# A nanobody against a Kribbella transglutaminase-family protein

An aspartate on a loop of the target meets an arginine and a cluster of aromatic rings from our starting nanobody. The target is a transglutaminase superfamily protein from Kribbella steppae, and the site around this aspartate spans loops, strands and helices.

Target sequence: MTFVDDVPASVATADHVPVDDQSSRTVPLWPIPDDLLHTYRTLLSKAWSPRTIHPDFAFTRIDGKPVSRGQCGVTSAWLLHKLRQWQPEIEATYCYGEVVSLDETLADHCWVEIKGSSSPECWVVDLTCDQFDVFKGEAVRCESHDSLKRRSIEYKAISQLSYGDLKRDLVWKRFKKLKYRIRLSSPLATVRLRFATATRSS

Starting nanobody: QVQLQESGGGLVQAGGSLRLSCAASGYIFSIYRMGWYRQAPGKEREFVAAITTSGITNYADSVKGRFTISRDNAKNTVYLQMNSLKPEDTAVYYCAASDPRYFDYNYWGQGTQVTVSS

The two are predicted to dock like this:
Amino acid sequence: MTFVDDVPASVATADHVPVDDQSSRTVPLWPIPDDLLHTYRTLLSKAWSPRTIHPDFAFTRIDGKPVSRGQCGVTSAWLLHKLRQWQPEIEATYCYGEVVSLDETLADHCWVEIKGSSSPECWVVDLTCDQFDVFKGEAVRCESHDSLKRRSIEYKAISQLSYGDLKRDLVWKRFKKLKYRIRLSSPLATVRLRFATATRSS
Amino acid sequence: QVQLQESGGGLVQAGGSLRLSCAASGYIFSIYRMGWYRQAPGKEREFVAAITTSGITNYADSVKGRFTISRDNAKNTVYLQMNSLKPEDTAVYYCAASDPRYFDYNYWGQGTQVTVSS
């Protein structure tokens, strides 16, 4: 059973981004546009449920904890899936590990790392970083390892999985439930994401 | 392949204590995330406690302050110290391990019965 090349059809106010129908290849922008990542976070947060949560958190009340608690795995899997649909050759991995600052360690955290074709740096994309107090409630992070390190913040991967390897992880089953819920919450059938064409000004 | 063997279960009076052990074999224990789950008759298996490879712990609300998870990497063993036991803690307790490539648990022990009498 192949996944239809559907994308989330959630229509955001920012979906007015020009669609490039030109014959020339679209060049991806790095890092990913911040407004798009926030749109994804909003869509994901509406779709999280007890069926998508990591088992360690399934029977625990969330007393003062962010709603994203226990959802970082399925969220990162969804993001990697979307990136692969968007750009099949993208060098992106699903990461599991810890996030460390001077004052805090966030254990058992998942995120996506992307290596851009035109950039020497590896980028962290985290749609559940509101679990880490140093970010002061910000839910979305797209930042290079070097920039984070200058702020004394380090995403330390214990493991990194390709998209193919991710399909064999148990998170895949919970991710499929998340994906189904996202499709049900969107009235639009299918929308393919397209990069905005980079414009050279200088 | 990892094999997990729980021990230390038994019958104890309410307010008492037990220490569960889970011996791991067949792989490098120090790189595994370890956890304890429990299942009472007719109920779903539920989370009790977990410990990361770096020693950070997490607990279910119902056991926080009463139970302590720890690990001894030299002995390939994870422990659950259970204090102030209540009848509602009665269950089969399972040890679980996560392959270092994955976040979700891949390996489960056979379980050990804990019975707390009033």
């Amino acid at each position: 059973m192949t996944f239809v090349d559907d994308v989330p059809a959630s229509v955001a106010t920012a979906d007015h981004v020009p669609v490039d129908d030109q014959s020339s290849r679209t060049v991806p922008l790095w890092p990913i546009p911040d407004d798009l990542l926030h749109t994804y976070r909003t869509l994901l947060s509406k779709a999280w449920s007890p069926r998508t949560i990591h088992p360690d958190f399934a029977f625990t009340r969330i007393d003062g904890k962010p709603v994203s608690r226990g959802q970082c795995g399925v969220t990162s899997a969804w993001l990697l899936h979307k990136l692969r649909q968007w750009q099949p050759e993208i060098e992106a991995t699903y990461c599991y590990g810890e996030v460390v600052s001077l004052d805090e360690t966030l254990a058992d955290h998942c995120w996506v790392e992307i290596k851009g074709s035109s950039s020497p740096e590896c980028w962290v994309v985290d749609l559940t970083c509101d679990q880490f107090d140093v970010f002061k409630g910000e839910a979305v992070r797209c930042e290079s390892h070097d920039s984070l390190k200058r702020r004394s913040i380090e995403y330390k991967a214990i493991s990194q999985l390709s998209y193919g390897d991710l399909k064999r992880d148990l998170v895949w089953k919970r991710f499929k439930k998340l994906k189904y819920r996202i499709r049900l919450s969107s009235p639009l059938a299918t929308v393919r994401l397209r990069f905005a064409t980079a414009t050279r000004s200088s | 392949q990892v094999q997990l063997q729980e021990s230390g279960g038994g019958l104890v009076q309410a307010g008492g204590s037990l220490r569960l052990s889970c011996a791991a074999s067949g792989y490098i224990f120090s790189i595994y995330r370890m956890g304890w789950y429990r299942q009472a008759p007719g109920k779903e298996r539920e989370f009790v406690a977990a410990i990361t490879t770096s020693g950070i712990t997490n607990y279910a609300d119902s056991v926080k302050g009463r139970f302590t998870i720890s690990r001894d990497n030299a002995k390939n063993t994870v422990y659950l110290q259970m204090n102030s036991l209540k009848p509602e803690d009665t269950a089969v307790y399972y040890c679980a391990a996560s392959d270092p490539r994955y976040f979700d648990y891949n390996y489960w022990g056979q379980g050990t019965q804990v019975t707390v009498s009033s």

All structures and binding outcomes here come from computation, and none from measurement. Residues are numbered sequentially along each chain, without an antibody scheme.

At the start, binder Arg33 in CDR1 forms salt bridges with target Asp56 and Asp108. The framework meets the Asp56 loop, CDR2 touches the strands, and CDR3 stretches between target His54 and Arg174. Every replacement is in the binder, and each mutant is built from and compared with the best design so far, the reference.

## 1. Phe103Leu/Asp104Leu

In CDR3, Phe103 lies against target His54, Tyr96, Asp108 and Cys110. Its neighbor Asp104 touches target Leu170 and pairs with Arg174, although it sits near the like-charged Asp169. The mutant is predicted to bind far worse, and no reliable pose emerges. Losing the ring, the carboxylate or both could be responsible.

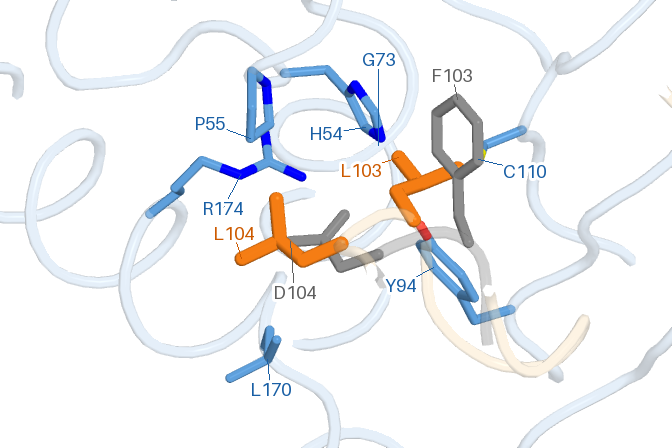
Phe103Leu/Asp104Leu overlaid on the reference pose, with old side chains gray, new ones orange, and target residues including His54, Cys110, Leu170 and Arg174 blue. The close-ups each come from a single predicted structure, whose polar contacts are dashed; a bond that most other predictions lack is treated as absent in the text.

## 2. Tyr102Phe

Binder Tyr102 rests against target Asp169. Removing its hydroxyl is computed to be favorable, and Phe102 enters the reference. The ring now also touches target Leu161, a nonpolar neighbor that probably suits phenylalanine better.

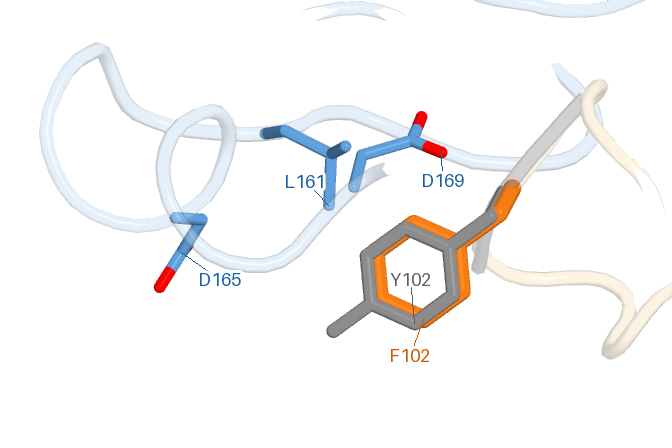
Tyr102Phe beside target Leu161, Asp165 and Asp169.

## 3. Thr52Ile/Asp104Glu

Thr52 in CDR2 grazes target Ala107 and Asp108, while binder Asp104 meets target Leu170 and Arg174. The modelled interaction gets much weaker. Glu104 keeps both partners and adds target Val171, and Ile52 stays marginal. Elsewhere, contacts from binder Glu46 to target Phe59 and from binder Ser54 to target Glu98 disappear. The local contacts do not explain the drop, but the larger side chains may shift the nanobody.

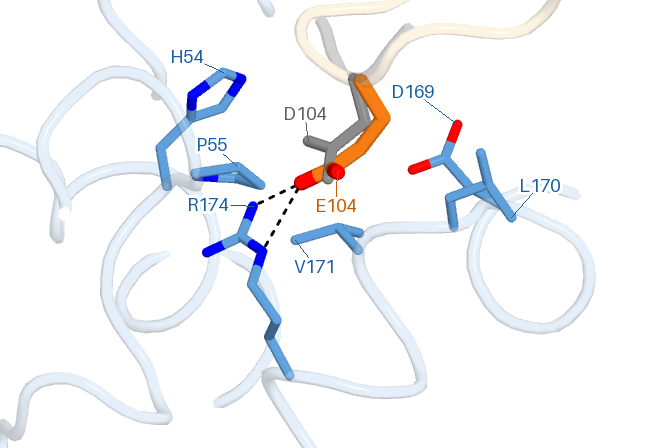
Asp104Glu with target Asp169, Leu170, Val171 and Arg174.

## 4. Asn58Arg/Tyr105Trp

Asn58 in CDR2 only brushes target Phe57. Tyr105 in CDR3 touches target His54 and Asp56, hydrogen-bonding to the latter. The pair is predicted to be advantageous, and both are kept. Arg58 lies against Phe57 and forms salt bridges with target Asp56 and Asp108, while Trp105 preserves the hydrogen bond. Positive charge plausibly suits this acidic patch, but either replacement could supply the gain.

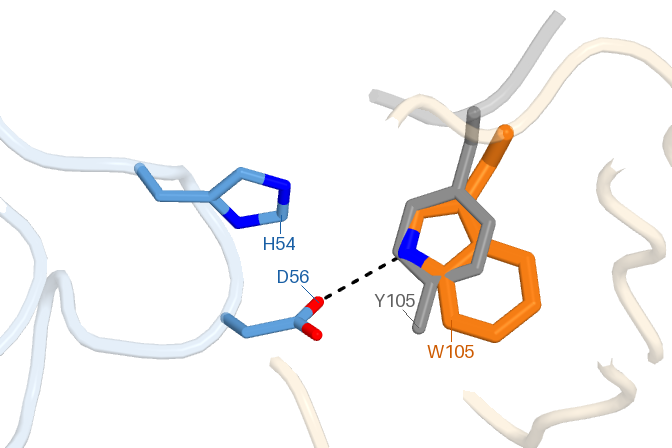
Tyr105Trp next to target His54 and Asp56.

## 5. Thr52Asp/Pro100Tyr

Both binder residues make only glancing contact, Thr52 with target Ala107 and Asp108, and Pro100 with target Tyr96, Ile158 and Ser159. The change is computed to be strongly unfavorable, leaving no dependable pose. An acid near Asp108 may be repelled, and replacing proline may reshape CDR3.

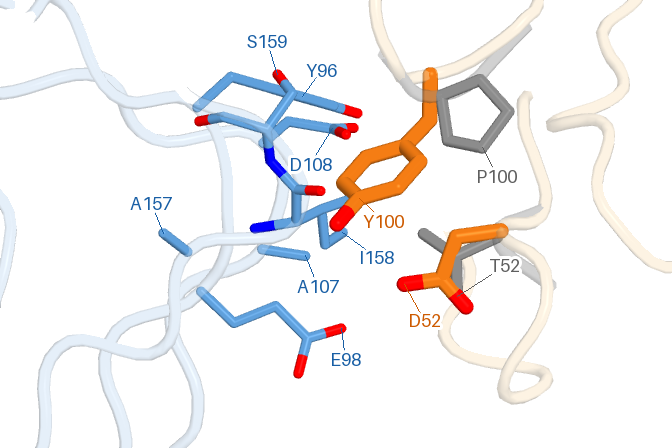
Thr52Asp/Pro100Tyr overlaid on the reference pose near target Tyr96, Ala107, Asp108 and Ile158.

## 6. Phe103Val

Binder Phe103 presses its ring against target His54, Tyr96 and Asp108, and its backbone hydrogen-bonds to His54 and Asp169. Valine is predicted to be severely damaging, and the binder cannot be placed with confidence. A short, branched side chain probably cannot fill the space the ring occupies.

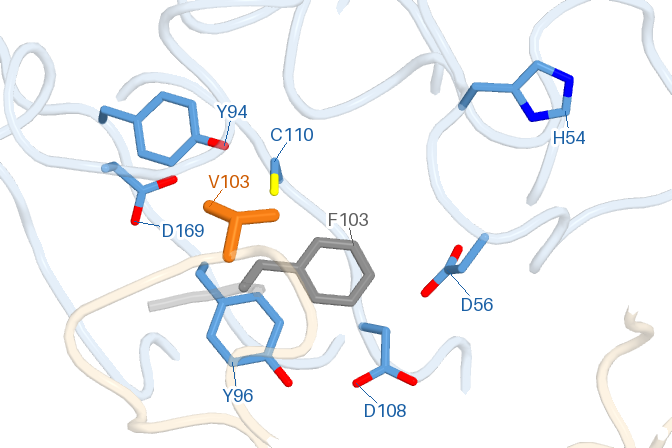
Phe103Val among target His54, Tyr96, Asp108 and Cys110.

## 7. Asp104Ile

In this reference, binder Asp104 touches target Leu170 and hydrogen-bonds to its backbone, still close to Asp169. With isoleucine the nanobody is predicted to bind much worse, and its placement is uncertain. Aspartate's polar contacts apparently outweigh the nearby like charge.

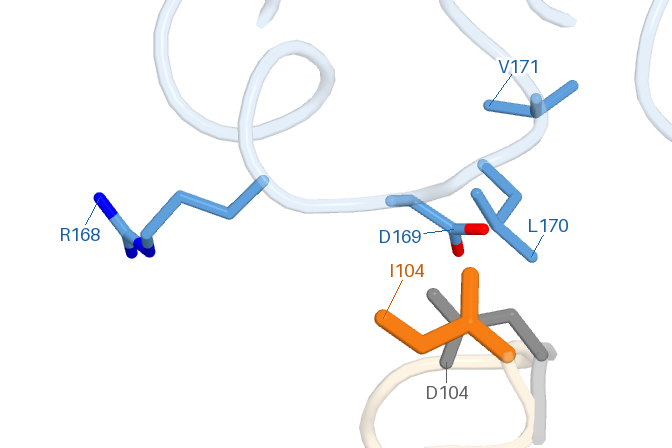
Asp104Ile overlaid on the reference pose by target Asp169, Leu170 and Val171.

## 8. Phe29Ser/Phe103Tyr

Phe29 in CDR1 has no persistent target contact, whereas Phe103 sits among target His54, Tyr96 and Asp108. The modelled interaction gets stronger, and both replacements carry forward. Tyr103 retains that packing, touches target Cys110 and hydrogen-bonds to the backbone of Asp108. Ser29 makes no lasting contact, but nearby binder Tyr32 now engages target Tyr96, Glu98 and Ile158. The benefit could therefore arise in either loop.

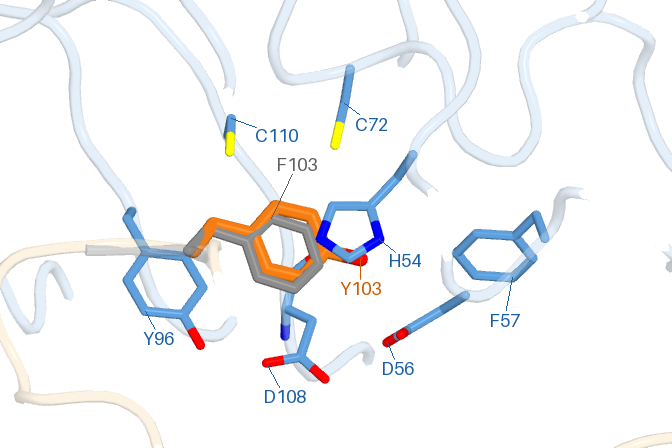
Phe103Tyr surrounded by target His54, Cys72, Tyr96, Asp108 and Cys110.

## 9. Arg101Met/Phe102Tyr

Binder Arg101 hydrogen-bonds through its backbone to target Ser159 and lies near the like-charged target Arg168. Binder Phe102 covers target Leu161, Arg168 and Asp169. This mutant is computed to be highly unfavorable and yields no trustworthy pose. Since the starting design accommodates Tyr102, losing Arg101 may contribute, although its contacts do not show why.

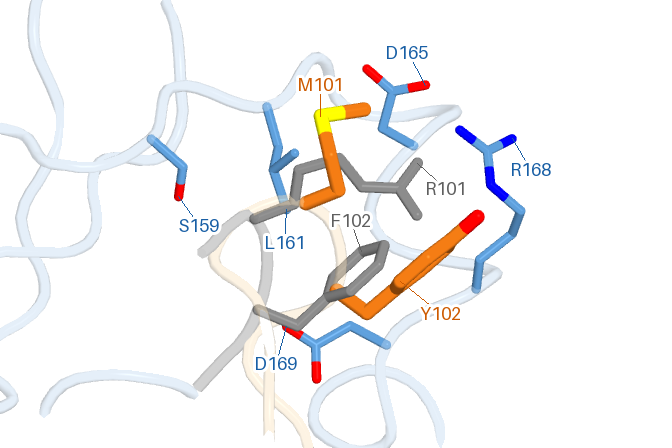
Arg101Met/Phe102Tyr overlaid on the reference pose with target Ser159, Leu161, Arg168 and Asp169.

## 10. Arg33Asp/Phe102Glu

Binder Arg33 bridges target Asp56 and Asp108, and Phe102 leans on the target's Leu161 patch. Predicted binding is far worse, with no settled pose. Both new carboxylates would face target aspartates, so repulsion is a likely cause.

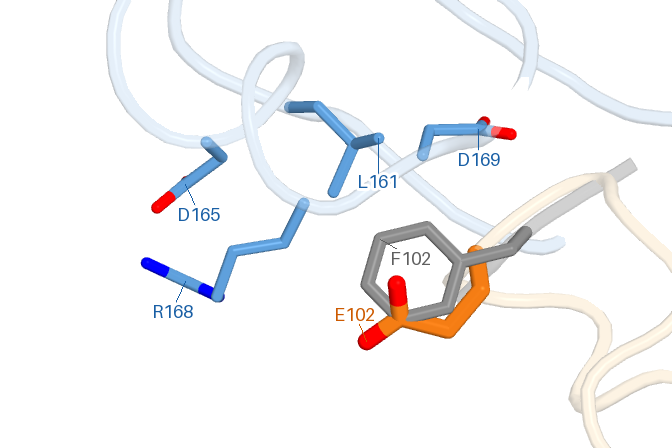
Phe102Glu overlaid on the reference pose near target Leu161, Asp165, Arg168 and Asp169.

## 11. Arg58Glu/Phe102Asp

Binder Arg58 also pairs with target Asp56 and Asp108, while Phe102 touches target Leu161, Arg168 and Asp169. The replacements are predicted to be very damaging, and no convincing complex forms. Again, they probably bring like charges together while giving up the ring's packing.

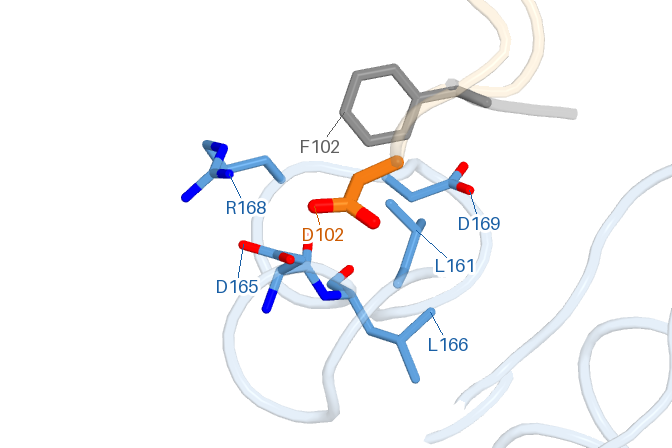
Phe102Asp overlaid on the reference pose beside target Leu161, Asp165, Arg168 and Asp169.

## 12. Phe102Tyr/Tyr103Gly

These adjacent binder rings face different target surfaces, Phe102 around Leu161 and Tyr103 around His54 and Tyr96. The modelled interaction becomes far weaker. Gly103 merely skims target Asp169, Tyr102 has no stable contact, and the flanking binder residues lose their hold on target Ser159 and Leu170. Removing the ring at 103 probably helps to unseat this stretch of CDR3.

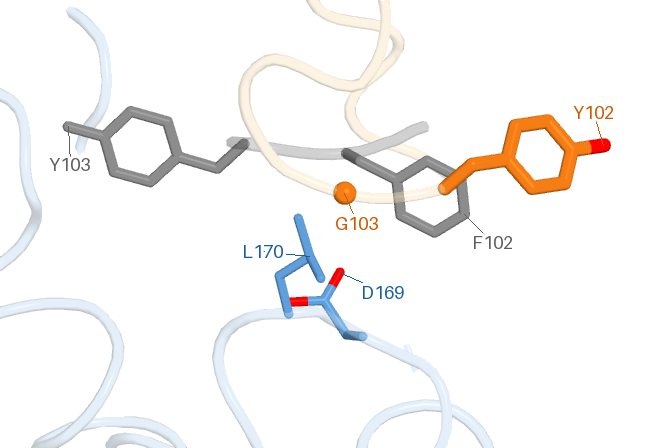
Phe102Tyr/Tyr103Gly near target Asp169 and Leu170, with the old binder overlaid on the new pose.

## 13. Tyr103Arg/Asp104Arg

Binder Tyr103 and Asp104 hydrogen-bond to the target backbone at Asp108 and Leu170, respectively. Arginines here are computed to be strongly unfavorable, and the pose is unresolved. Even on an acidic surface, positive charge seems a poor substitute for shape and specific hydrogen bonds.

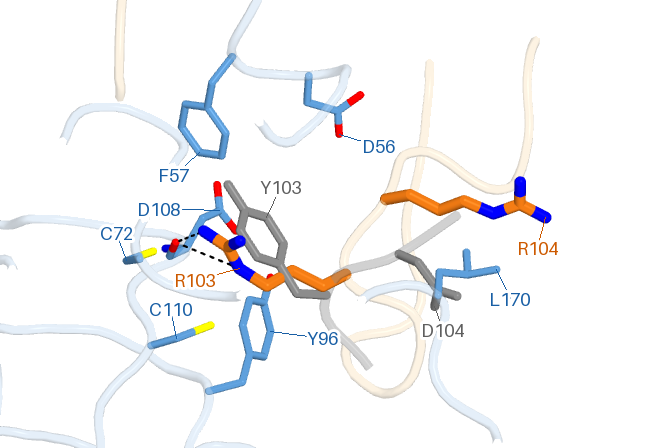
Tyr103Arg/Asp104Arg with target Asp56, Tyr96, Asp108 and Leu170.

## 14. Tyr32Gly/Ser54Asn

Tyr32 in CDR1 contacts target Tyr96 and Ile158, and both it and Ser54 in CDR2 hydrogen-bond to target Glu98. The mutant is predicted to bind better and becomes the reference. Asn54 keeps its hydrogen bond, while Gly32 gives up the tyrosine's contacts. Other contacts shift in both directions: binder Glu44 gains target Phe59, for example, and binder Pro100 loses a backbone bond to target Ser159. These changes do not clearly explain the gain.

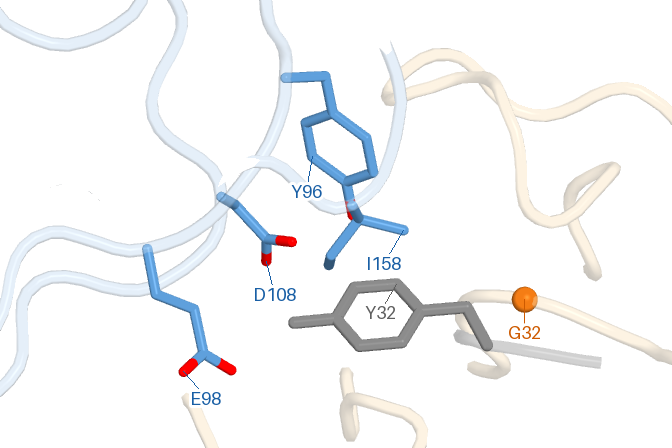
Tyr32Gly near target Tyr96, Glu98, Asp108 and Ile158.

## 15. Arg58Gln

Binder Arg58 forms salt bridges with target Asp56 and Asp108 and rests on Phe57. Glutamine is predicted to be tolerated, with little change, so the reference keeps arginine. Gln58 retains only the Phe57 contact. The salt bridges thus appear dispensable, perhaps because binder Arg33 already pairs with the same acids.

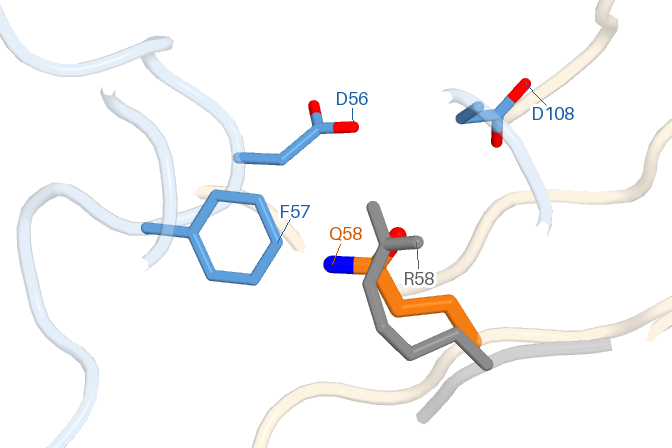
Arg58Gln beside target Asp56, Phe57 and Asp108.

## 16. Arg33Ile/Asp104Trp

Binder Arg33 pairs with target Asp56 and Asp108, and binder Asp104 with target Arg174. The modelled interaction weakens sharply, with no reliable placement. Neither new residue can form a salt bridge, and tryptophan may crowd the target helix. Because a replacement at 104 can be damaging alone, the cost of losing Arg33 remains unknown.

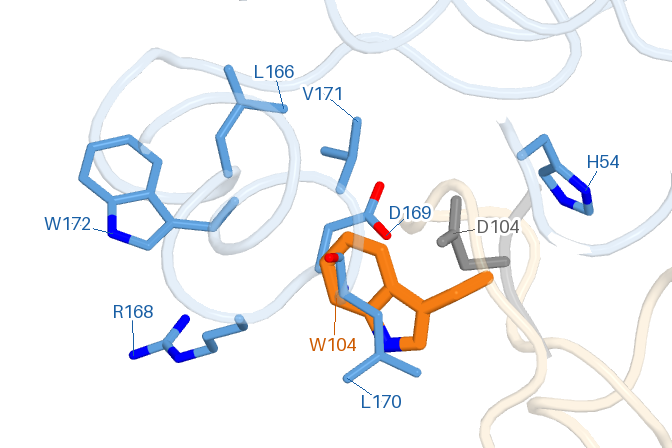
Asp104Trp overlaid on the reference pose by target Asp169, Leu170, Val171 and Trp172.

## 17. Asn54Arg/Phe102Gln

Binder Asn54 hydrogen-bonds to target Glu98, and Phe102 lies across target Leu161, Arg168 and Asp169. The mutant is predicted to bind far worse. Arg54 gains a salt bridge to Glu98, but Gln102 only grazes target Tyr96 and Asp169, and binder Glu46 leaves target Phe59. The lost ring packing probably outweighs the new charge pair.

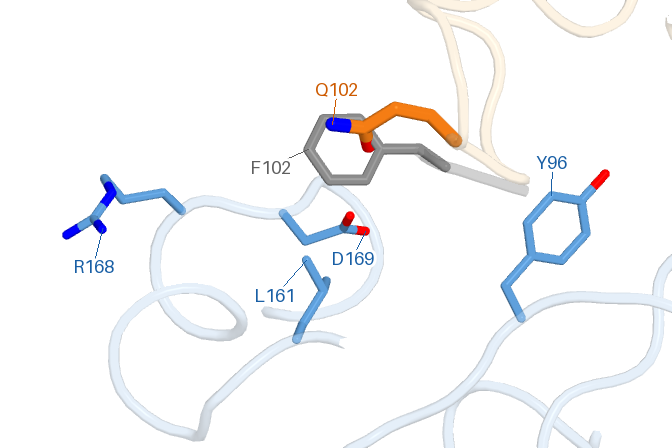
Phe102Gln with target Tyr96, Leu161, Arg168 and Asp169.

## The resulting design and what the target wants

The best design is mutant 14, which carries Phe29Ser/Tyr32Gly/Ser54Asn/Asn58Arg/Tyr102Phe/Phe103Tyr/Tyr105Trp and is predicted to bind far better than the start. Of these replacements, only Tyr102Phe is shown to improve the prediction on its own.

Final nanobody: QVQLQESGGGLVQAGGSLRLSCAASGYISSIGRMGWYRQAPGKEREFVAAITTNGITRYADSVKGRFTISRDNAKNTVYLQMNSLKPEDTAVYYCAASDPRFYDWNYWGQGTQVTVSS

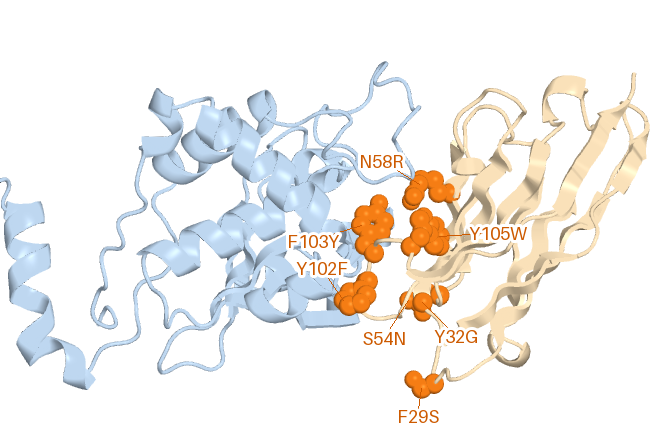
The final complex, with the target pale blue, the binder pale orange, and side chains that differ from the start as orange spheres.

The predictions favor an interface carried by binder positions 102 to 104 in CDR3. They prefer phenylalanine at 102 against target Leu161, and tyrosine or phenylalanine at 103 among target His54, Tyr96, Asp108 and Cys110. At 104 they prefer aspartate, facing target Leu170 and Arg174; even glutamate fares badly, although it is tested only alongside another replacement.

Around this core, the favored designs keep Arg33 opposite target Asp56 and Asp108, an aromatic hydrogen-bond donor at 105 for Asp56, and a small polar residue at 54 for target Glu98. Binder position 58 accepts arginine or glutamine.

The predictions argue against removing the rings at 102 and 103, placing hydrophobic or bulky residues at 104, and adding acids opposite the target's aspartates. They also suggest that a new salt bridge is a poor trade for well-fitted aromatic packing.